A protein surface crowded with arginines poses an awkward chemical problem. Each side chain ends in a positive charge that is costly to pull out of water, yet its stem is greasy, and here leucines and acidic residues lie close by. The site belongs to a SmpA / OmlA family protein from Sphingomonadales, and the binder is an antibody Fv.

Target sequence: MIRKLAIFAMLPAVAGCASTIPPPAPALPTAAQSALNDVAGLDLVMGKTARQLVRLFGNPRADVSEPPARKLQFSSGACILDAYLYPSPNGGENRVTHIDTRRSDGAVVDRVSCVNALRTR

Starting design: VH: EVQLVQSGAEVKKPGESLKISCKGSGYTSTNDLIGWVRQMPGKGLEWMGDIFPFPSQATYSEKFKVQVTISADKSISTAYLQWSSLKASDTAMYYCAREGDSDDDGSDDVFQYWGQGTLVTVSS VL: DIVMTQTPLSLSVTPGQPASISCRSSQSLVDSDGEINLHWYLQKPGQSPQLLIYKASNRLSGVPDRFSGSGSGTDFTLKISRVEAEDVGVYYCSQSYGATDTFGQGTKVEIK

Folding the sequences together gives this model.
Amino acid sequence: MIRKLAIFAMLPAVAGCASTIPPPAPALPTAAQSALNDVAGLDLVMGKTARQLVRLFGNPRADVSEPPARKLQFSSGACILDAYLYPSPNGGENRVTHIDTRRSDGAVVDRVSCVNALRTR
Amino acid sequence: EVQLVQSGAEVKKPGESLKISCKGSGYTSTNDLIGWVRQMPGKGLEWMGDIFPFPSQATYSEKFKVQVTISADKSISTAYLQWSSLKASDTAMYYCAREGDSDDDGSDDVFQYWGQGTLVTVSS
Amino acid sequence: DIVMTQTPLSLSVTPGQPASISCRSSQSLVDSDGEINLHWYLQKPGQSPQLLIYKASNRLSGVPDRFSGSGSGTDFTLKISRVEAEDVGVYYCSQSYGATDTFGQGTKVEIK
């Protein structure tokens, strides 16, 4: 009895990014949502000093020099915020000019939602 | 000229409530911290907590966190320190303080301006 | 909370002589920008505290040059090169590095 060899063709491994799902495009807030977001928004963090961020969010998870900036990282367990503080044109303390946010699993998160989540300390 | 004017001295009994005030003037920014500092008779300074007037977010010393409430009314440039039930051990001088403005000599995240103090006496 | 420890707690000085006050923190007060978040205040008798030195070594405008601050990390010093009668009061160090502020116990400076 002759045994038939089955030849399995090796499929090429597709370099698929089984990465996080891209976030949906940010929805524009409605007029009612804008009225309810009186404590939300990026104006709470933009232009703040490191001390002021620590008052808002507590102790940073990381505090690193990335010249000419200083980076402060905050986490609520669900959300990570990186704040980038640059020299002020008028002198004084470095101040926030940019933030980035992500979920702790690396997925994208709405920046305002992250700021609000960090303020619950 | 920056000024912090505190409410007047208080004589209270144990168990009474109290709210003292700190009204600021002479500055343009309302986003800087307003702090409260206790000084017990013959003792040193103790930071109790501070507040951003907007978004009216307070931070407390762990010691005072349950004992007092810090609040602010941005529309009248006023911060408050409040007790729901005073104790004799609350007898002290209470100062408010404000951070320097960004156009001051690089002191914009340190308590530079101080109120005159409010003496609170709690006795039976 | 960051603990601030001052020594001595009391200092009696002959007029015109130097004074030195030490402040130690329970952890470093230097941030990643190299700023030193240690400040010195004077409370004269019957007055509110007043800022003298900010960021360890910077005199506030109007503070006499006989006052100098130094130190980094956890160890800080306030020096008065020649004590005058107007320098009497209680000196406090404070930190603004942590999530909370704290003061040292104070050092009472008197003229003898």

Every structure and binding outcome here comes from computation, not experiment. Residues are numbered sequentially along each chain, not by an antibody scheme. Each candidate is compared with its parent, the best design up to that point.

## Candidate 1: heavy-chain 57, light-chain 98

Heavy-chain Gln57Phe with light-chain Gly98Leu leaves predicted affinity about the same. The phenylalanine still rests against target Leu56 but gives up glutamine's hydrogen bonds to that residue's backbone and to target Arg119. The new leucine meets target Asn59 and makes a backbone hydrogen bond to target Arg55, so gains may offset losses. The parent stays.

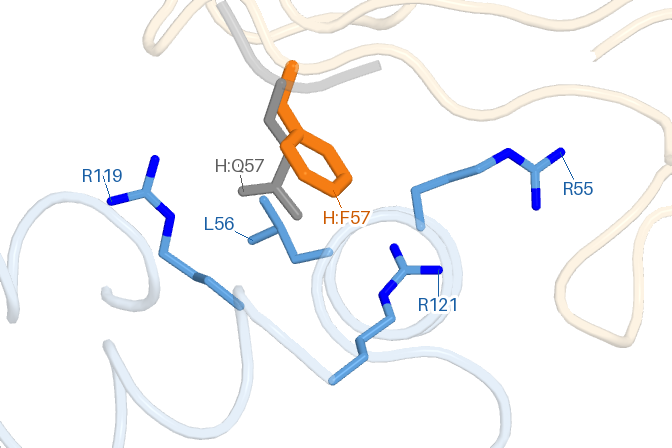
Heavy-chain Gln57Phe near target Arg55, Leu56 and Arg119, with the old side chain gray, the new one orange and target residues blue. Each close-up shows one of several predicted models, with close polar atoms joined by dashes; the discussion ignores those that don't recur across predictions.

## Candidate 2: heavy-chain 52, light-chain 32

With heavy-chain Phe52Trp and light-chain Ser32Trp, the modelled interface deteriorates sharply. In the parent, the phenylalanine lies against target Lys48, Gln52, Arg55 and Leu56, while the serine hydrogen-bonds to target Asp63 and Arg70. The candidate cannot be placed reliably on the target, so crowding by either tryptophan is only a guess.

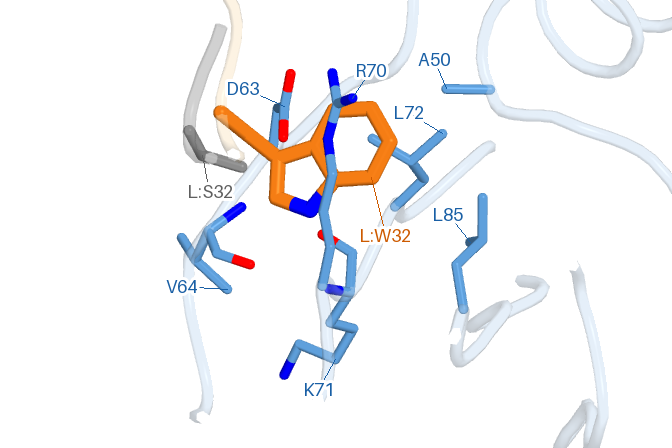
Light-chain Ser32Trp, overlaid on the parent's pose near target Asp63, Val64 and Arg70.

## Candidate 3: heavy-chain 33, light-chain 31

Heavy-chain Leu33Trp plus light-chain Asp31Gln is predicted to destabilize the complex greatly. Leucine touches target Arg55; tryptophan spreads across target Gln52, Arg55 and Leu56, the very contacts that heavy-chain Phe52 loses. The large ring seems to displace its neighbor. Meanwhile, the glutamine replaces a salt bridge to target Arg70 with a hydrogen bond.

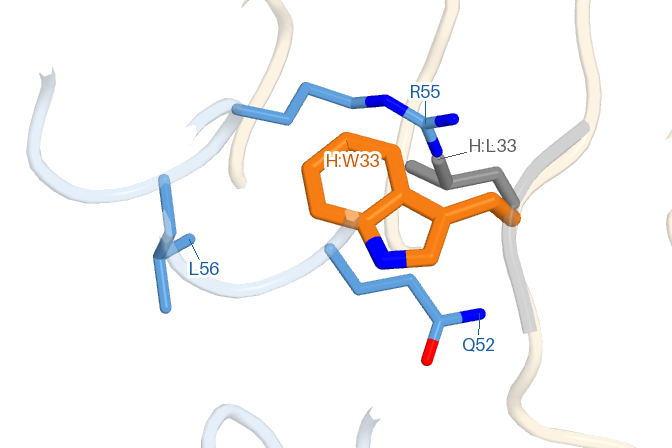
Heavy-chain Leu33Trp beside target Gln52, Arg55 and Leu56, with the parent overlaid on the new pose.

## Candidate 4: heavy-chain 59, light-chain 101

Pairing heavy-chain Thr59Gln with light-chain Asp101Glu decreases predicted affinity. The glutamine keeps a hydrogen bond to the backbone of target Arg55 but loses threonine's packing there. Either acid bridges target Arg51 and Arg55, so the contacts explain little. The starting design remains the parent.

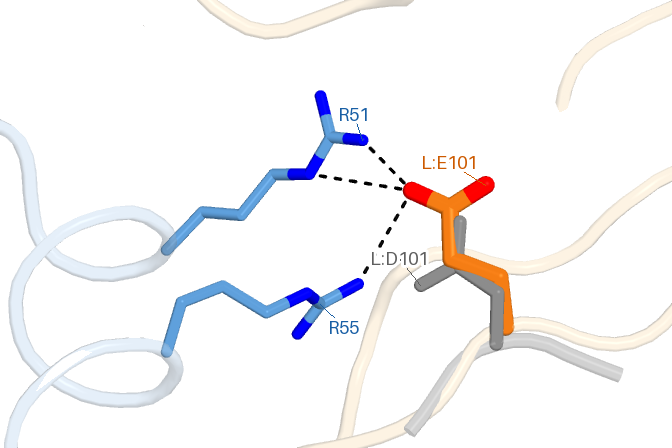
Light-chain Asp101Glu with target Arg51 and Arg55.

## Candidate 5: heavy-chain 33 and 108

Heavy-chain Leu33Ile/Asp108Glu improves the modelled interface, and both mutations carry forward. Isoleucine leans on target Arg55 as leucine does. In CDR-H3, glutamate retains the salt bridge to target Arg95 and adds a hydrogen bond to the backbone of target Glu93. Its extra carbon may ease the repulsion that aspartate meets near that acidic residue.

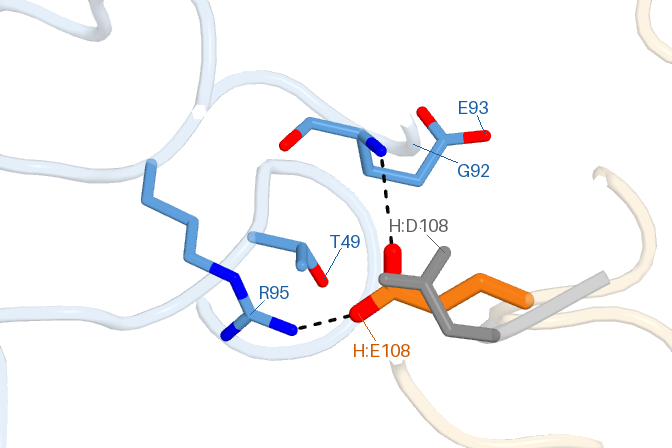
Heavy-chain Asp108Glu near target Glu93 and Arg95.

## Candidate 6: heavy-chain 33, light-chain 55

Heavy-chain Ile33Pro together with light-chain Lys55Met is predicted to be very harmful. Proline loses the contact with target Arg55 and may distort the local backbone, while uncharged methionine forfeits the salt bridge to target Glu93. Either loss could be responsible.

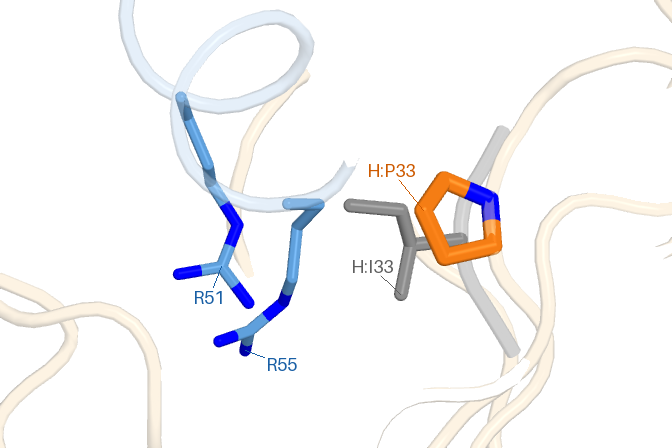
Heavy-chain Ile33Pro near target Arg51 and Arg55.

## Candidate 7: heavy-chain 108, light-chain 31

After heavy-chain Glu108Leu and light-chain Asp31Glu, predicted affinity decreases. Leucine can supply neither the salt bridge to target Arg95 nor the hydrogen bond to target Glu93. The longer light-chain acid still pairs with target Arg70, but now approaches the like charge of target Asp63.

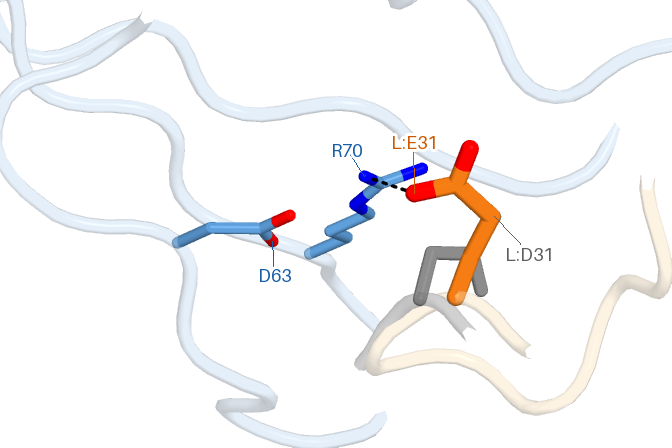
Light-chain Asp31Glu with target Asp63 and Arg70.

## Candidate 8: heavy-chain 57, light-chain 31

The combination of heavy-chain Gln57Arg and light-chain Asp31Gln is predicted to be harmless, though no improvement, and is not kept. Arginine preserves hydrogen bonding to target Leu56 and Arg119. The new glutamine gives up a salt bridge to target Arg70, but light-chain Asp33 forms one, which may compensate.

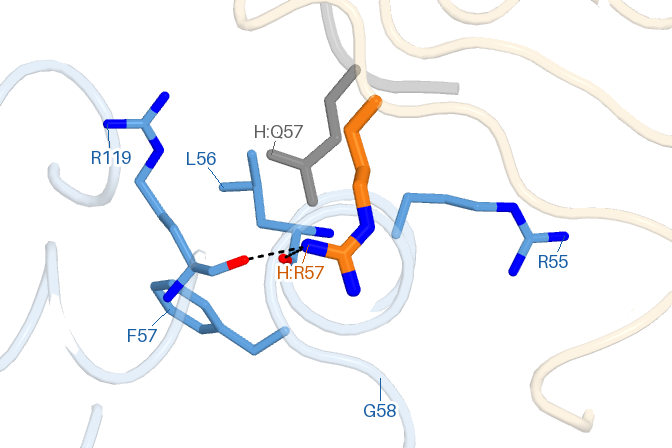
Heavy-chain Gln57Arg near target Arg55, Leu56 and Arg119.

## Candidate 9: heavy-chain 99, light-chain 96

Heavy-chain Glu99Asp with light-chain Ser96Asn is predicted to stabilize the complex, making this the new parent. The shorter acid keeps its salt bridge to target Arg51, whereas the asparagine loses a backbone hydrogen bond to that residue. Heavy-chain Ile33 gains contact with target Gln52, but the contacts offer no clear explanation.

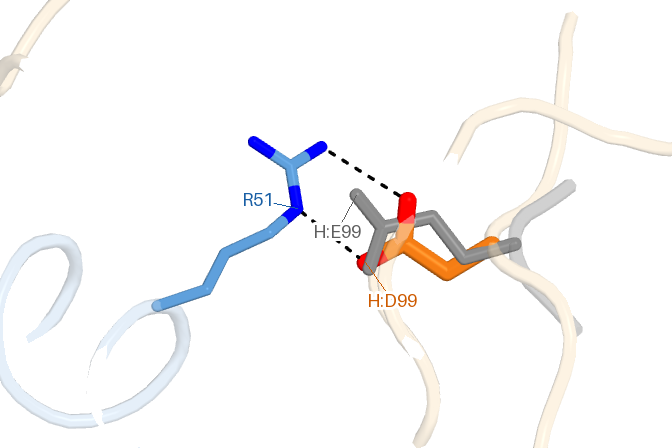
Heavy-chain Glu99Asp beside target Arg51.

## Candidate 10: heavy-chain 55, light-chain 96

Heavy-chain Pro55Gln and light-chain Asn96Gln make little difference to predicted affinity, so the parent stands. Proline touches target Leu44, Leu56 and Arg119, and its replacement reaches only Leu56. Either light-chain amide merely grazes target Arg51. Heavy-chain Gln57 also loses hydrogen bonds to the target backbone, and why these losses cost so little is unclear.

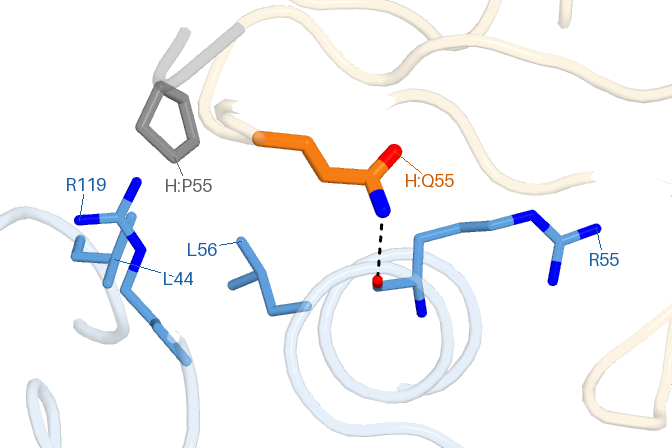
Heavy-chain Pro55Gln near target Leu44, Leu56 and Arg119.

## Candidate 11: heavy-chain 99 and 108

With heavy-chain Asp99Ala/Glu108Asp, predicted affinity decreases steeply. Alanine abandons the salt bridge and packing with target Arg51. The restored aspartate still pairs with target Arg95 but misses the backbone of target Glu93. The deleted charge is a plausible main cause, though this pair cannot separate the two effects.

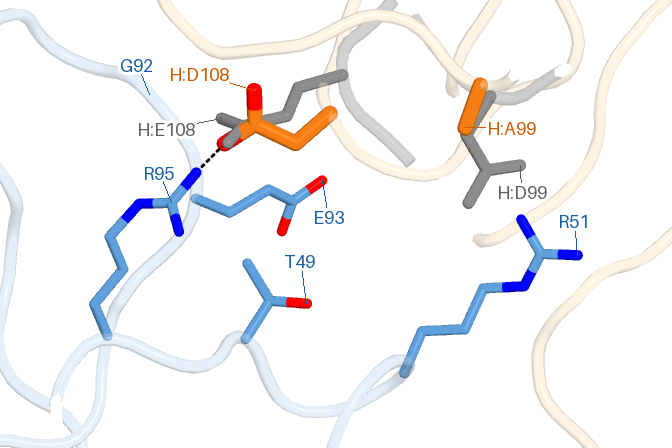
Heavy-chain Asp99Ala/Glu108Asp with target Arg51, Glu93 and Arg95.

## Candidate 12: heavy-chain 33, light-chain 31

Heavy-chain Ile33Phe alongside light-chain Asp31Ser is predicted to be harmful. The ring adds target Arg51 to its contacts, but heavy-chain Asp99 stops packing against that arginine, and heavy-chain Phe52 leaves target Lys48. Bulk here again appears to disturb neighbors. The serine also drops the salt bridge to target Arg70.

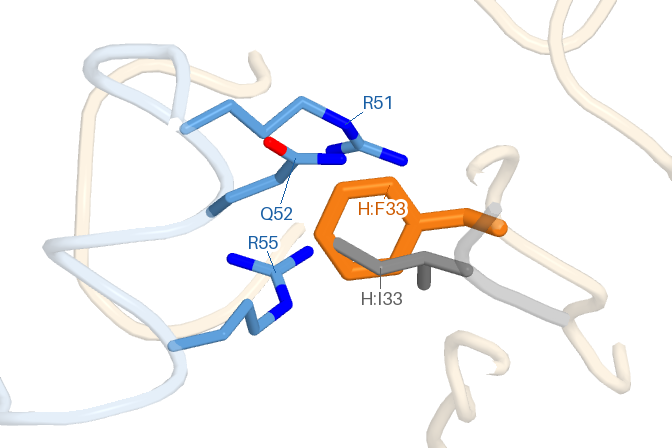
Heavy-chain Ile33Phe beside target Arg51, Gln52 and Arg55.

## Candidate 13: heavy-chain 111, light-chain 33

Under heavy-chain Phe111Asp and light-chain Asp33Arg, the modelled interface deteriorates. The arginine loses a hydrogen bond to target Asn94 and brings positive charge toward target Arg70. Neither heavy-chain side chain makes much contact with target Arg51, so any cost there might arise within the antibody itself.

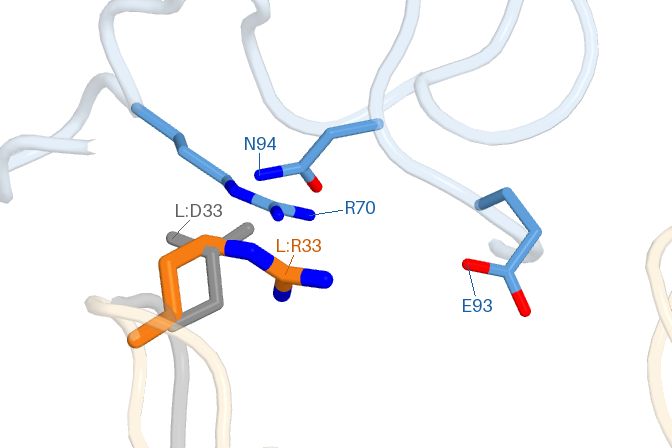
Light-chain Asp33Arg near target Arg70, Glu93 and Asn94.

## Candidate 14: heavy-chain 52 and 58

Heavy-chain Phe52Leu/Ala58Pro increases predicted affinity, and both mutations are kept. Leucine holds the ring's contacts with target Lys48, Gln52 and Leu56 and adds Arg55. Nearby, heavy-chain Phe54 gains packing against target Asp43 and a backbone hydrogen bond to target Lys48. Like the alanine, proline makes no consistent target contact, although it may help by stiffening CDR-H2.

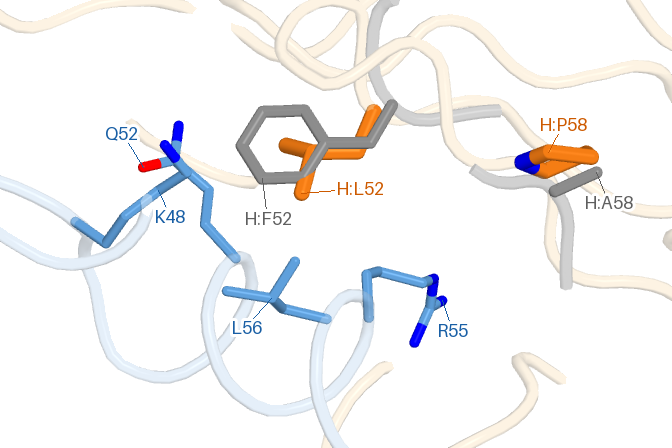
Heavy-chain Phe52Leu/Ala58Pro with target Lys48, Gln52, Arg55 and Leu56.

## Candidate 15: heavy-chain 54, light-chain 55

With heavy-chain Phe54Tyr and light-chain Lys55Tyr, predicted affinity holds roughly steady, and the parent is retained. The heavy-chain tyrosine trades the backbone hydrogen bond to target Lys48 for a hydrogen bond to target Asp43. The light-chain tyrosine hydrogen-bonds to target Glu93, perhaps partly replacing lysine's salt bridge.

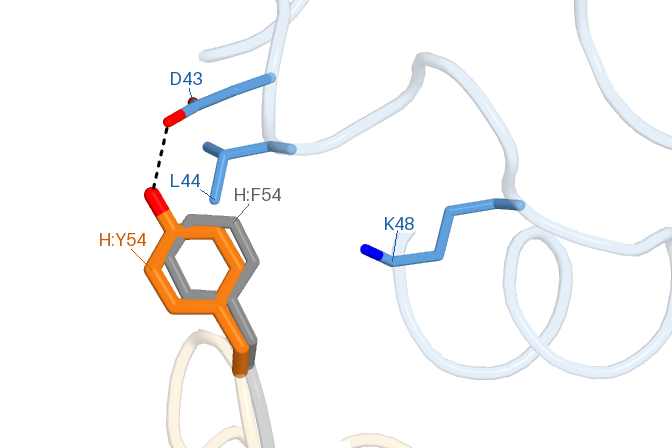
Heavy-chain Phe54Tyr near target Asp43, Leu44 and Lys48.

## The resulting design

Candidate 14 is the best overall, carrying heavy-chain Leu33Ile/Phe52Leu/Ala58Pro/Glu99Asp/Asp108Glu and light-chain Ser96Asn. Its interface is modelled with confidence, and its predicted affinity is far above that of the starting design.

Final design: VH: EVQLVQSGAEVKKPGESLKISCKGSGYTSTNDIIGWVRQMPGKGLEWMGDILPFPSQPTYSEKFKVQVTISADKSISTAYLQWSSLKASDTAMYYCARDGDSDDDGSEDVFQYWGQGTLVTVSS VL: DIVMTQTPLSLSVTPGQPASISCRSSQSLVDSDGEINLHWYLQKPGQSPQLLIYKASNRLSGVPDRFSGSGSGTDFTLKISRVEAEDVGVYYCSQNYGATDTFGQGTKVEIK

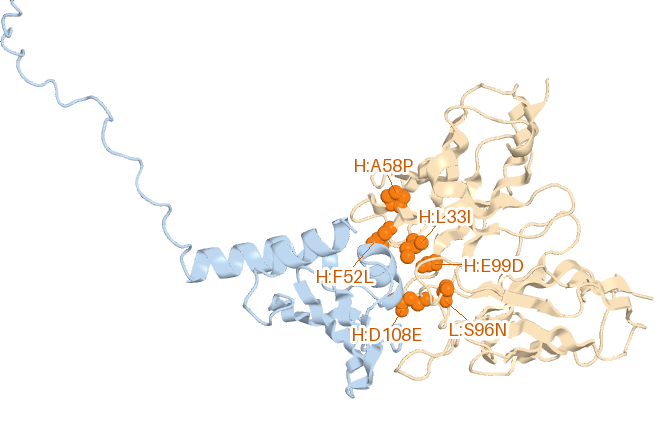
The whole final complex, with the target pale blue, the binder pale orange and side chains that differ from the start as orange spheres.

## What this target wants

The predictions favor acids facing the target's arginines. Heavy-chain Asp99, Asp50 and Glu108 pair with target Arg51, Arg55 and Arg95, respectively. Light-chain Asp101 spans target Arg51 and Arg55, while light-chain Asp31 and Asp33 sit against target Arg70. Length seems to matter too, since the best design uses glutamate at heavy-chain 108 but aspartate at the others. Opposite target Glu93, light-chain 55 appears to need a positive charge or a hydrogen-bond donor.

Against the target helix bearing Gln52, Arg55 and Leu56, the models prefer medium-sized aliphatic side chains at heavy-chain 33 and 52, with an aromatic ring at heavy-chain 54 covering target Leu44. Heavy-chain 55 and 57 look more tolerant.

Because mutations come in pairs, each preference is an inference. With that caution, the predictions argue against aromatics or proline at heavy-chain 33, tryptophans at heavy-chain 52 and light-chain 32 together, removing the acids at heavy-chain 99 or 108, and placing a positive charge beside target Arg70.